# A minibinder against a Flavobacteriales glyoxalase

We start with a helical minibinder of 87 residues, set against a glyoxalase from Flavobacteriales. Every binding effect here is a prediction drawn from modeled structures, with nothing measured.

The target sequence, possibly one domain of the protein: MTNKERPKINVSNRREVHLELEMFQNKVLRPILKMQHDIILKTFHNHIEKSSIKWTKLNQIKKIKCINDELSKNLQIKHLIIGLIVGHLNDLELDQYLRNTKEYNKRIIQMTKQRIQSTINF

The starting binder: SPVLDQVFKELEKISLPAAVVILNAFMDDFVNNKLVDAAIEEKDPKKALKKLFKIVEKKASKEQKDALERKFQANGGSAQALLESLQ

This is the structural model for those sequences.
Amino acid sequence: MTNKERPKINVSNRREVHLELEMFQNKVLRPILKMQHDIILKTFHNHIEKSSIKWTKLNQIKKIKCINDELSKNLQIKHLIIGLIVGHLNDLELDQYLRNTKEYNKRIIQMTKQRIQSTINF
Amino acid sequence: SPVLDQVFKELEKISLPAAVVILNAFMDDFVNNKLVDAAIEEKDPKKALKKLFKIVEKKASKEQKDALERKFQANGGSAQALLESLQ
Repeated sequence: MTNKERPKINVSNRREVHLELEMFQNKVLRPILKMQHDIILKTFHNHIEKSSIKWTKLNQIKKIKCINDELSKNLQIKHLIIGLIVGHLNDLELDQYLRNTKEYNKRIIQMTKQRIQSTINF
Repeated sequence: SPVLDQVFKELEKISLPAAVVILNAFMDDFVNNKLVDAAIEEKDPKKALKKLFKIVEKKASKEQKDALERKFQANGGSAQALLESLQ
């Protein structure tokens, strides 16, 4: 095969997948997360308010851990957050998302953690 | 690494929780590591940060350290700017 860009056949498949993930993350997912900033925060804090978590009694570091734990372990809030983001994808973006949902969901959740944690008063 | 040392010197200029947010952004599940739990119970924030630095040096992959250093330098070598860039 004489692919001009030499897809770096074995290495470029990994690099092309990695580049594709980074481009989708930065050009599609992150703008949606930024647009949904207030909704994400309201949704997370409503979830906390309805839980047994004593949020106002947590110091700042415990709040950071709580955000991490809830978005890692609680399927209800995870799926709700993922749905908020995925619902803004157009048809082509959705097709791309569906080809690698596991990795894109991981990226959505990681960016959501960072976004909420960055709002804690320091 | 000299750049990583500069990162930790800059992290001393912000609150310990803010430093934890930065480190957690570059190391998966940093805040849930038991060594991190022990380090943040240190009453002296400077001692706590030194313990966190040792954990980063020992446990972080080269790729994680490189990403942190690149983002730090891209933000002018400022911990506060790095924190703000996470939004």

The binder's helix 2 lies across the target's Ile61, Ile64, Gln117 and Phe122. Helix 3 meets the target's Lys65, Asn68 and Asp69, while helix 6 and the tail reach its Phe122 and Ser118. Each variant is built on the best design so far, our baseline, and mutations are always in the binder.

## Helix 2 and its neighbors

We first change valine 21 to glutamine, aspartate 37 to tryptophan and leucine 86 to threonine. Val21 rests on the target's Ile64, Gln117 and Phe122, Asp37 forms a salt bridge with Lys65, and Leu86 grazes Gln114 and Ser118. Predicted binding is sharply reduced, and no reliable arrangement emerges. Losing nonpolar packing and a charge pair together may be responsible.

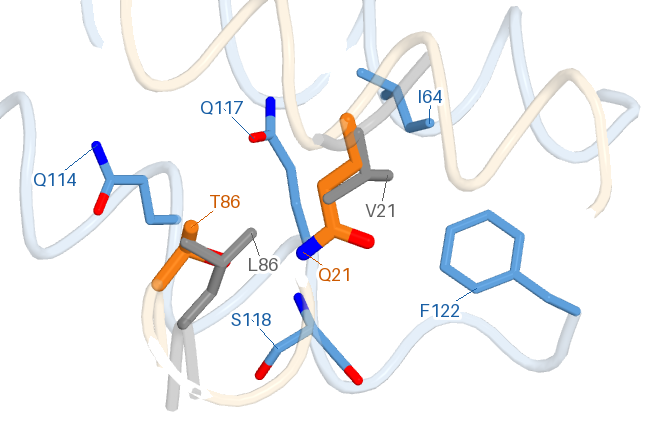
Valine 21 to glutamine and leucine 86 to threonine near the target's Ile64, Gln117 and Phe122, with old side chains gray, new ones orange and target residues blue. The close-ups each come from a single predicted structure, whose polar contacts are dashed; a bond that most other predictions lack is treated as absent in the text.

Next come serine 15 to tyrosine, asparagine 24 to lysine and alanine 25 to histidine. Ser15 skims the target's Phe122, Asn24 hydrogen-bonds to Asn68 and Gln117, and Ala25 sits against Gln114. This variant is predicted to weaken binding greatly. Its placement is uncertain, but every replacement is larger, so crowding is plausible.

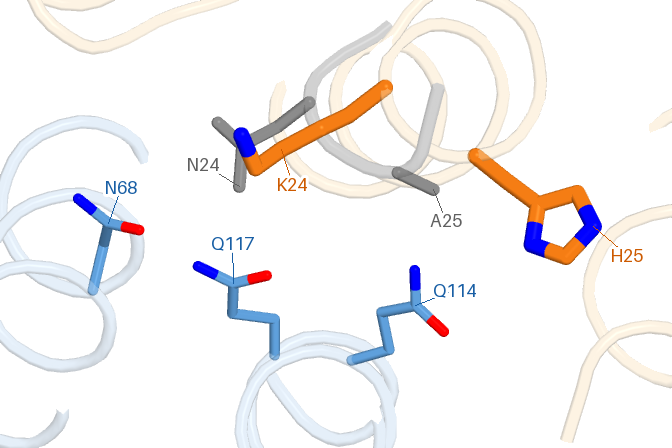
Asparagine 24 to lysine and alanine 25 to histidine, with the target's Asn68, Gln114 and Gln117.

Now take proline 17 to asparagine, valine 31 to leucine and aspartate 37 to glutamate. Pro17 lies on the target's Gln60, Ile61 and Phe122. Val31 touches Lys65 and Asn68, with a backbone hydrogen bond to that lysine, which Asp37 also engages. Predicted binding is heavily reduced. Without a dependable model of the complex, we cannot assign a cause.

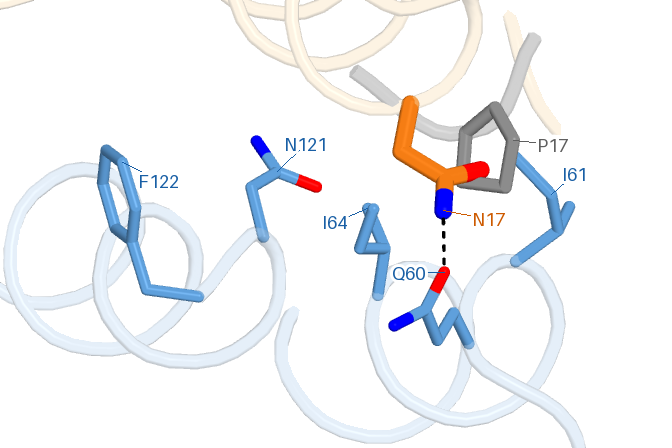
Proline 17 to asparagine, with the target's Gln60, Ile61 and Phe122.

Another variant combines asparagine 24 to aspartate, aspartate 28 to lysine and aspartate 37 to glutamate. Asn24 links the target's Asn68 and Gln117, loop residue Asp28 brushes Gln110, and Asp37 pairs with Lys65. Together they are predicted to weaken binding. Glu37 preserves the salt bridge, but Asp24 loses the hydrogen bonds and Lys28 finds no stable partner, making those positions the likelier causes.

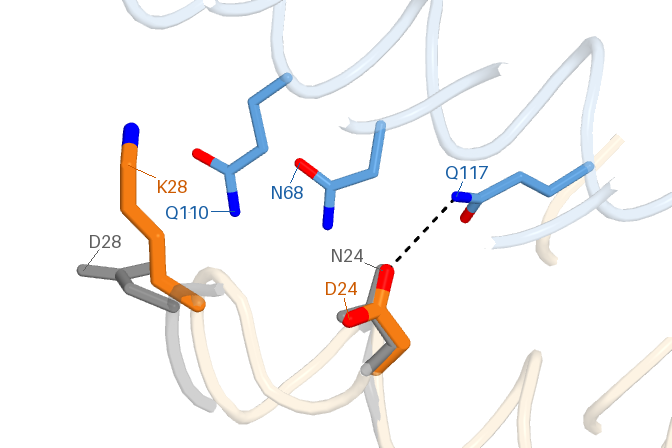
Asparagine 24 to aspartate and aspartate 28 to lysine, with the target's Asn68, Gln110 and Gln117.

Consider alanine 18 to glutamate, asparagine 24 to arginine and valine 31 to leucine. Ala18 touches the target's Phe122, Asn24 bonds to Asn68 and Gln117, and Val31 lies along Lys65 and Asn68. Here predicted binding is much reduced, with no trustworthy pose. Added bulk at close contacts could explain it.

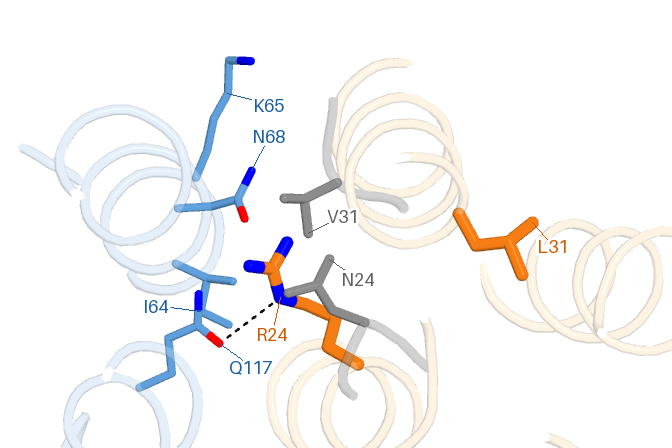
Asparagine 24 to arginine and valine 31 to leucine, with the target's Lys65, Asn68 and Gln117.

## Around the target's Phe122

We change alanine 18 to aspartate, valine 21 to phenylalanine and leucine 83 to isoleucine. All the original residues touch the target's Phe122, and Val21 also meets Ile64 and Gln117. The combination is predicted to weaken binding. Asp18 hydrogen-bonds to the target's Asn121, Phe21 lies on Gln114, Gln117 and Ser118, and Ile83 loses contact. The binder's Pro17 also leaves Phe122, so uncovering that ring is a likely cost.

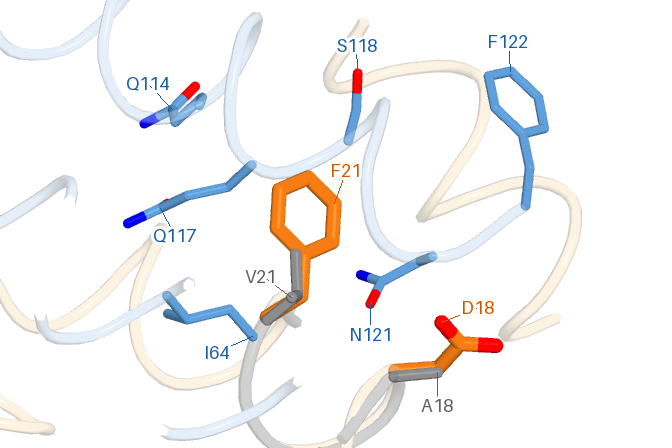
Valine 21 to phenylalanine and alanine 18 to aspartate, with the target's Gln117, Asn121 and Phe122.

Then come proline 17 to glutamate, valine 21 to phenylalanine and glutamine 80 to lysine. Pro17 contacts the target's Gln60, Ile61 and Phe122, Val21 contacts Ile64, Gln117 and Phe122, and Gln80 has no lasting partner. Predicted binding is improved, and this becomes the baseline.

Glu17 keeps proline's contacts, probably through its nonpolar stem, while Lys80 stays clear of the target. Phe21 now spans the target's Gln117, Ser118 and Phe122, and the binder's Gln87 gains a hydrogen bond to the target's Ile120 backbone. Aromatic packing may help, though no mutation is isolated.

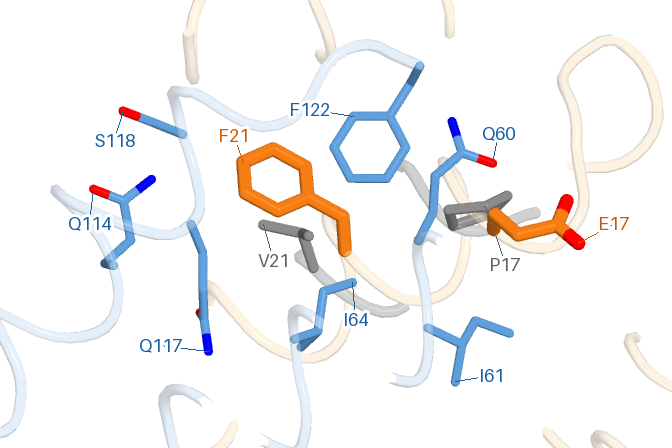
Valine 21 to phenylalanine and proline 17 to glutamate, with the target's Ile61, Gln117, Ser118 and Phe122.

From here we try glutamate 17 to methionine, glutamate 63 to lysine and leucine 83 to valine. Glu17 sits against the target's Gln60, Ile61 and Phe122, Glu63 grazes His18, and Leu83 rests on Phe122. These are predicted to weaken binding substantially. Lys63 has no partner, Met17 and Phe21 both lose the target's Phe122, and the shorter Val83 scarcely reaches it. Again, the ring's lost cover may matter.

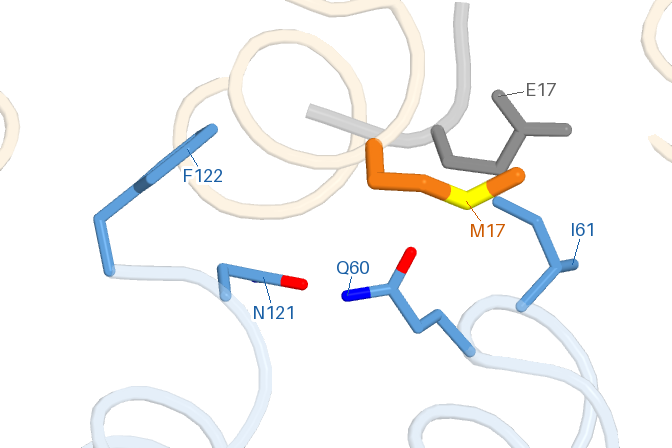
Glutamate 17 to methionine, with the target's Gln60, Ile61 and Phe122.

What about glutamate 17 to phenylalanine, alanine 18 to methionine and asparagine 24 to glutamine? Glu17 and Ala18 border the target's Phe122, and Asn24 bonds to Asn68 and Gln117. Predicted binding is greatly reduced, and the binder has no well-defined position. Larger side chains may overfill this face of helix 2.

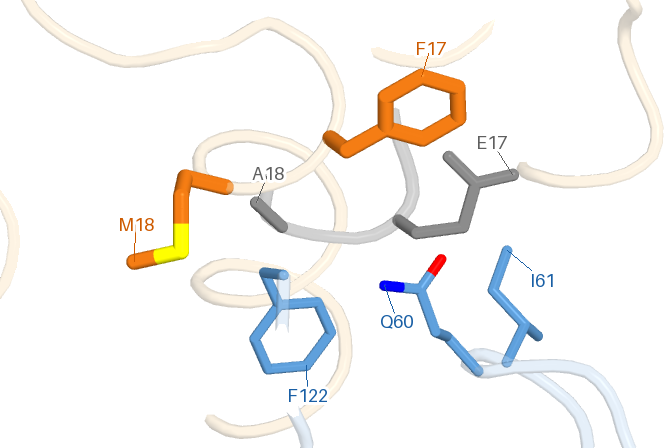
Glutamate 17 to phenylalanine and alanine 18 to methionine, laid onto the earlier design's pose beside the target's Gln60, Ile61 and Phe122.

A single mutation, glutamate 17 to tyrosine, replaces the residue lying on the target's Gln60, Ile61 and Phe122. It is predicted to weaken binding severely. Tyr17 touches the same residues, yet the binder's Gln87 loses its hydrogen bonds to the target's backbone at Ser118 and Ile120. The bulky ring may shift the binder enough to loosen its tail.

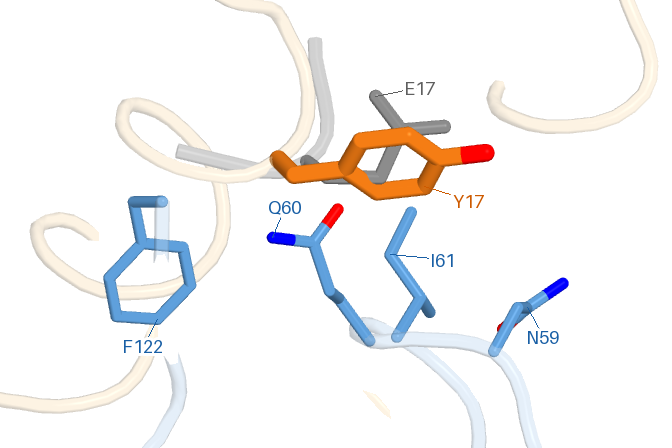
Glutamate 17 to tyrosine, with the target's Gln60, Ile61 and Phe122.

Next are aspartate 28 to asparagine, glutamate 63 to leucine and leucine 83 to isoleucine. In this baseline Asp28 hydrogen-bonds to the target's Gln110, Glu63 skims His18, and Leu83 meets Phe122. Predicted binding is again much reduced. Asn28 only brushes Gln110, while Leu63 and Ile83 make no lasting contact. The lost hydrogen bond and lost packing could both contribute.

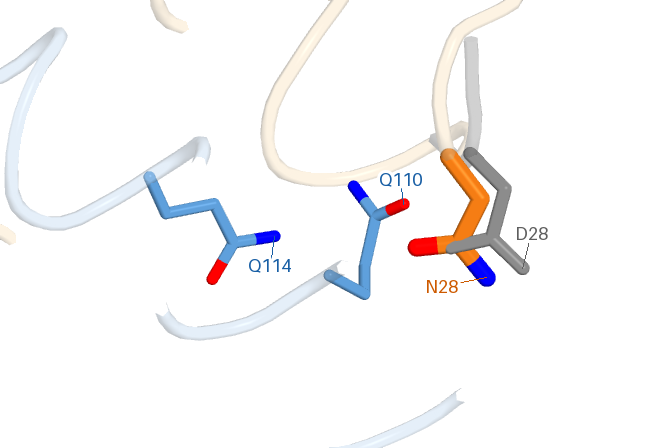
Aspartate 28 to asparagine, with the target's Gln110 and Gln114.

## Along the target's Ile61 to Asn68

Valine 31 to threonine alters a helix 3 residue now resting on the target's Ile64 and Lys65. Predicted binding is essentially unchanged, so the baseline stays. Thr31 leaves Ile64 but hydrogen-bonds to Asn68 and, through its backbone, to Lys65. Threonine has nearly valine's shape, and polar contacts seem to offset the lost packing.

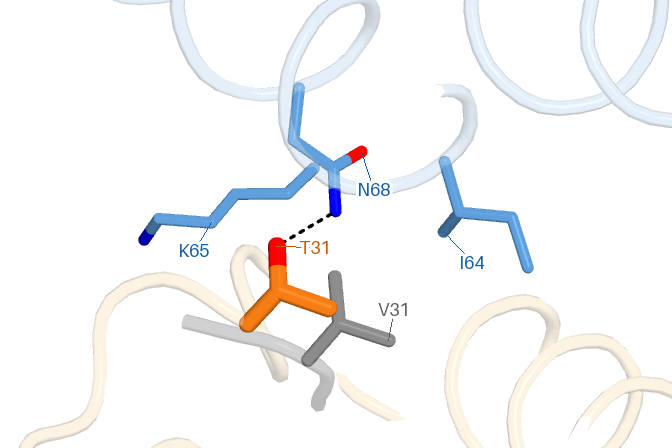
Valine 31 to threonine, with the target's Ile64, Lys65 and Asn68.

With asparagine 24 to threonine, we replace the residue bonded to the target's Asn68 and Gln117. This too leaves predicted binding about the same, and it is not kept. Thr24 only grazes Ile64 and Gln117, while the binder's Val31 regains its backbone bond to the target's Lys65. Asparagine's hydrogen bonds therefore look dispensable, at least with a small, neutral replacement.

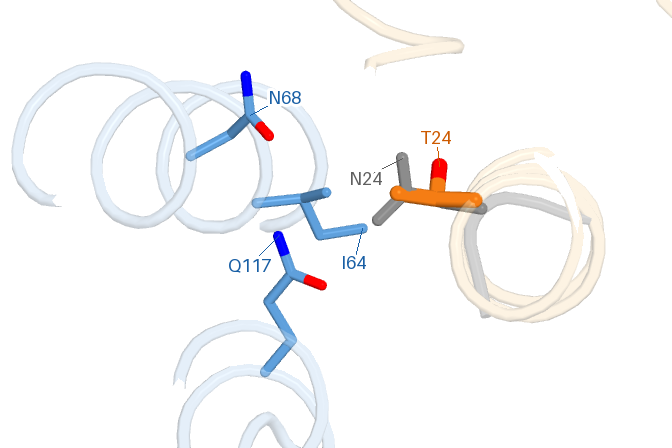
Asparagine 24 to threonine, with the target's Ile64, Asn68 and Gln117.

Isoleucine 40 to aspartate changes a helix 3 residue that leans on the target's Ile61. The mutation is predicted to strengthen binding, and we carry it forward. Asp40 still touches Ile61 and adds a salt bridge with Lys62. Nearby, the binder's Val36 takes over from Val31 against the target's Lys65. An acid likely suits this lysine-rich stretch, where isoleucine offers no complementary charge.

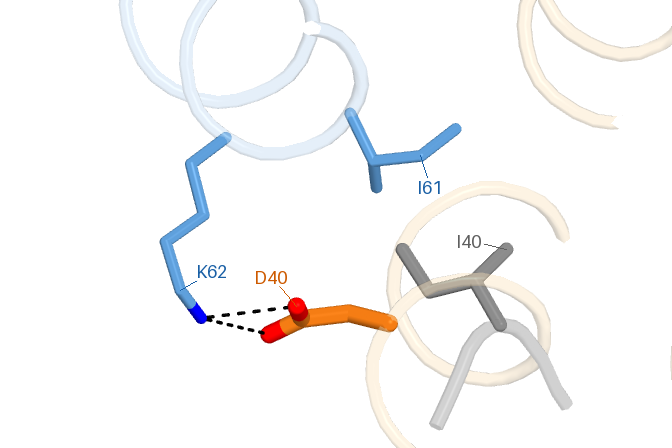
Isoleucine 40 to aspartate beside the target's Ile61 and Lys62, with the old binder laid onto the new pose.

Now we combine glutamine 6 to lysine, phenylalanine 30 to glutamate and alanine 74 to glutamate. None of the originals steadily contacts the target. Predicted binding is effectively unchanged, and the baseline stands. The replacements stay off the interface too, which probably explains the result.

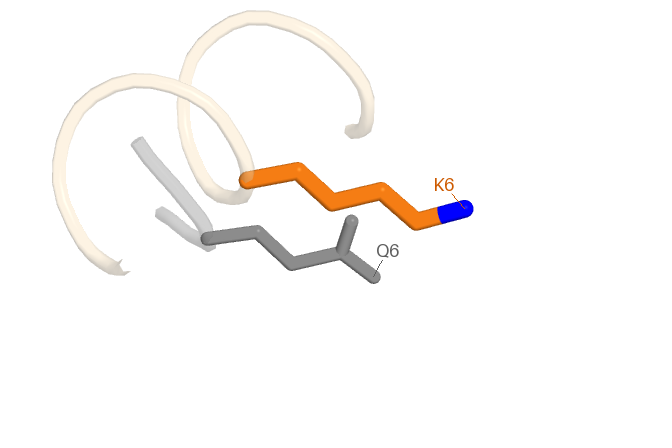
Glutamine 6 to lysine, with no target residue close enough to draw.

## Between the target's Asn68 and Gln117

Phenylalanine 30 to glutamate returns, alongside asparagine 32 to glutamine and asparagine 33 to serine. Phe30 has no target partner, while Asn32 and Asn33 just brush the target's Asn68 and Asp69, respectively. Predicted binding is improved, and all three mutations enter the baseline.

Gln32 lies on the target's Asn68 and hydrogen-bonds to Gln110 and Lys113, and the binder's Asp29 also bonds to Gln110. Glu30 and Ser33 make no steady contact. Glutamine's extra reach, linking two target helices, is a plausible reason, although it is not tested alone here.

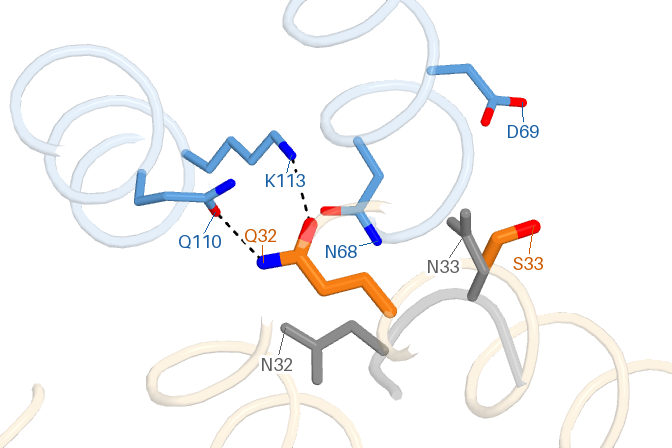
Asparagine 32 to glutamine and asparagine 33 to serine, with the target's Asn68, Asp69, Gln110 and Lys113.

Phenylalanine 21 to lysine replaces the ring lying across the target's Gln117, Ser118 and Phe122. A large reduction in predicted binding follows. Lys21 touches Ile64 and bonds to the backbone of Gln117, but leaves Phe122. The binder's Asn24 loses its hydrogen bonds, and Asp29 lets go of the target's Gln110. A flexible, charged chain apparently cannot seat helix 2 as the ring does.

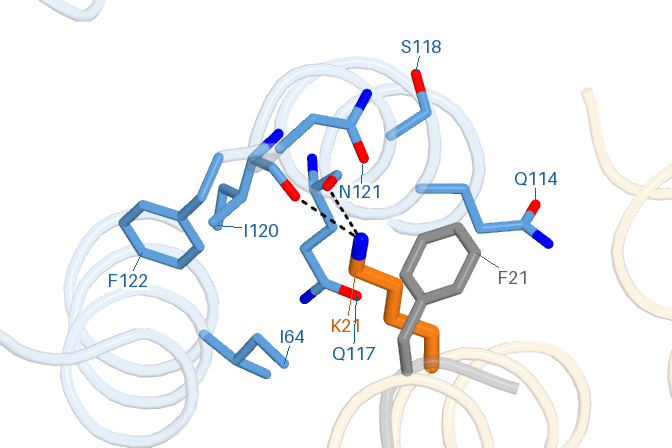
Phenylalanine 21 to lysine, with the target's Ile64, Gln117, Ser118 and Phe122.

Glutamine 32 to glutamate changes the residue connecting the target's Asn68, Gln110 and Lys113. This is predicted to weaken binding greatly. Glu32 forms a salt bridge with Lys113 but gives up Asn68 and Gln110, and the same bonds from the binder's Asn24 and Asp29 disappear. Glutamine can both donate and accept hydrogen bonds, whereas glutamate only accepts, which may unravel the network.

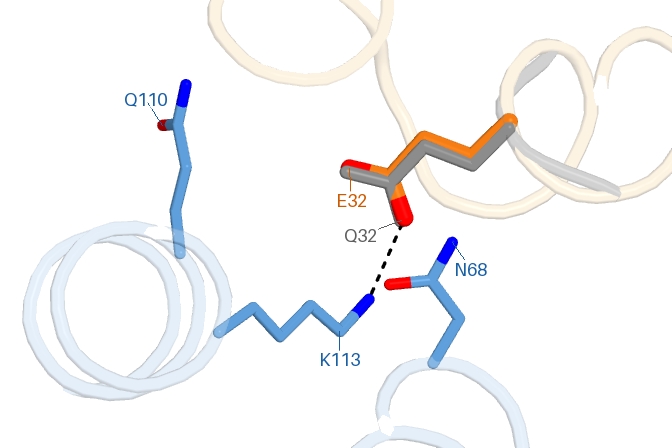
Glutamine 32 to glutamate, with the target's Asn68, Gln110 and Lys113.

## The interface as a whole

The best design carries Glu17, Phe21, Glu30, Gln32, Ser33, Asp40 and Lys80. Its predicted binding is greatly improved over the start, and its interface is modeled with confidence.

Its sequence: SPVLDQVFKELEKISLEAAVFILNAFMDDEVQSKLVDAADEEKDPKKALKKLFKIVEKKASKEQKDALERKFQANGGSAKALLESLQ

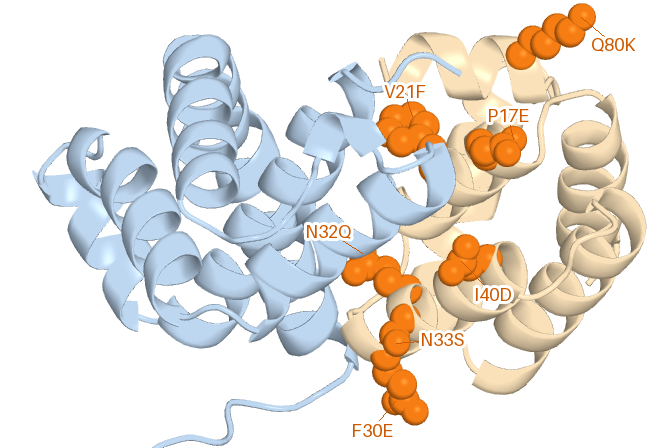
The whole final complex, with the target pale blue, the binder pale orange and side chains that differ from the start as orange spheres.

So what does this target want? The predictions favor keeping its Phe122 covered, with phenylalanine at binder position 21, glutamate at 17 and a small alanine at 18. They disfavor lysine at 21 and tyrosine at 17. Leu83 also seems worth keeping, though its replacements always come with other mutations.

On helix 3, the predictions favor acids facing the target's lysines: Asp40 with Lys62, Asp37 with Lys65 and Asp29 with Lys113. Position 32 prefers a neutral glutamine reaching the target's Asn68, Gln110 and Lys113. Position 24 appears to suit a small, neutral polar side chain, either asparagine or threonine. Above all, the models caution against gaining a salt bridge at the expense of the surrounding hydrogen bonds, and against changes that uncover the target's Phe122.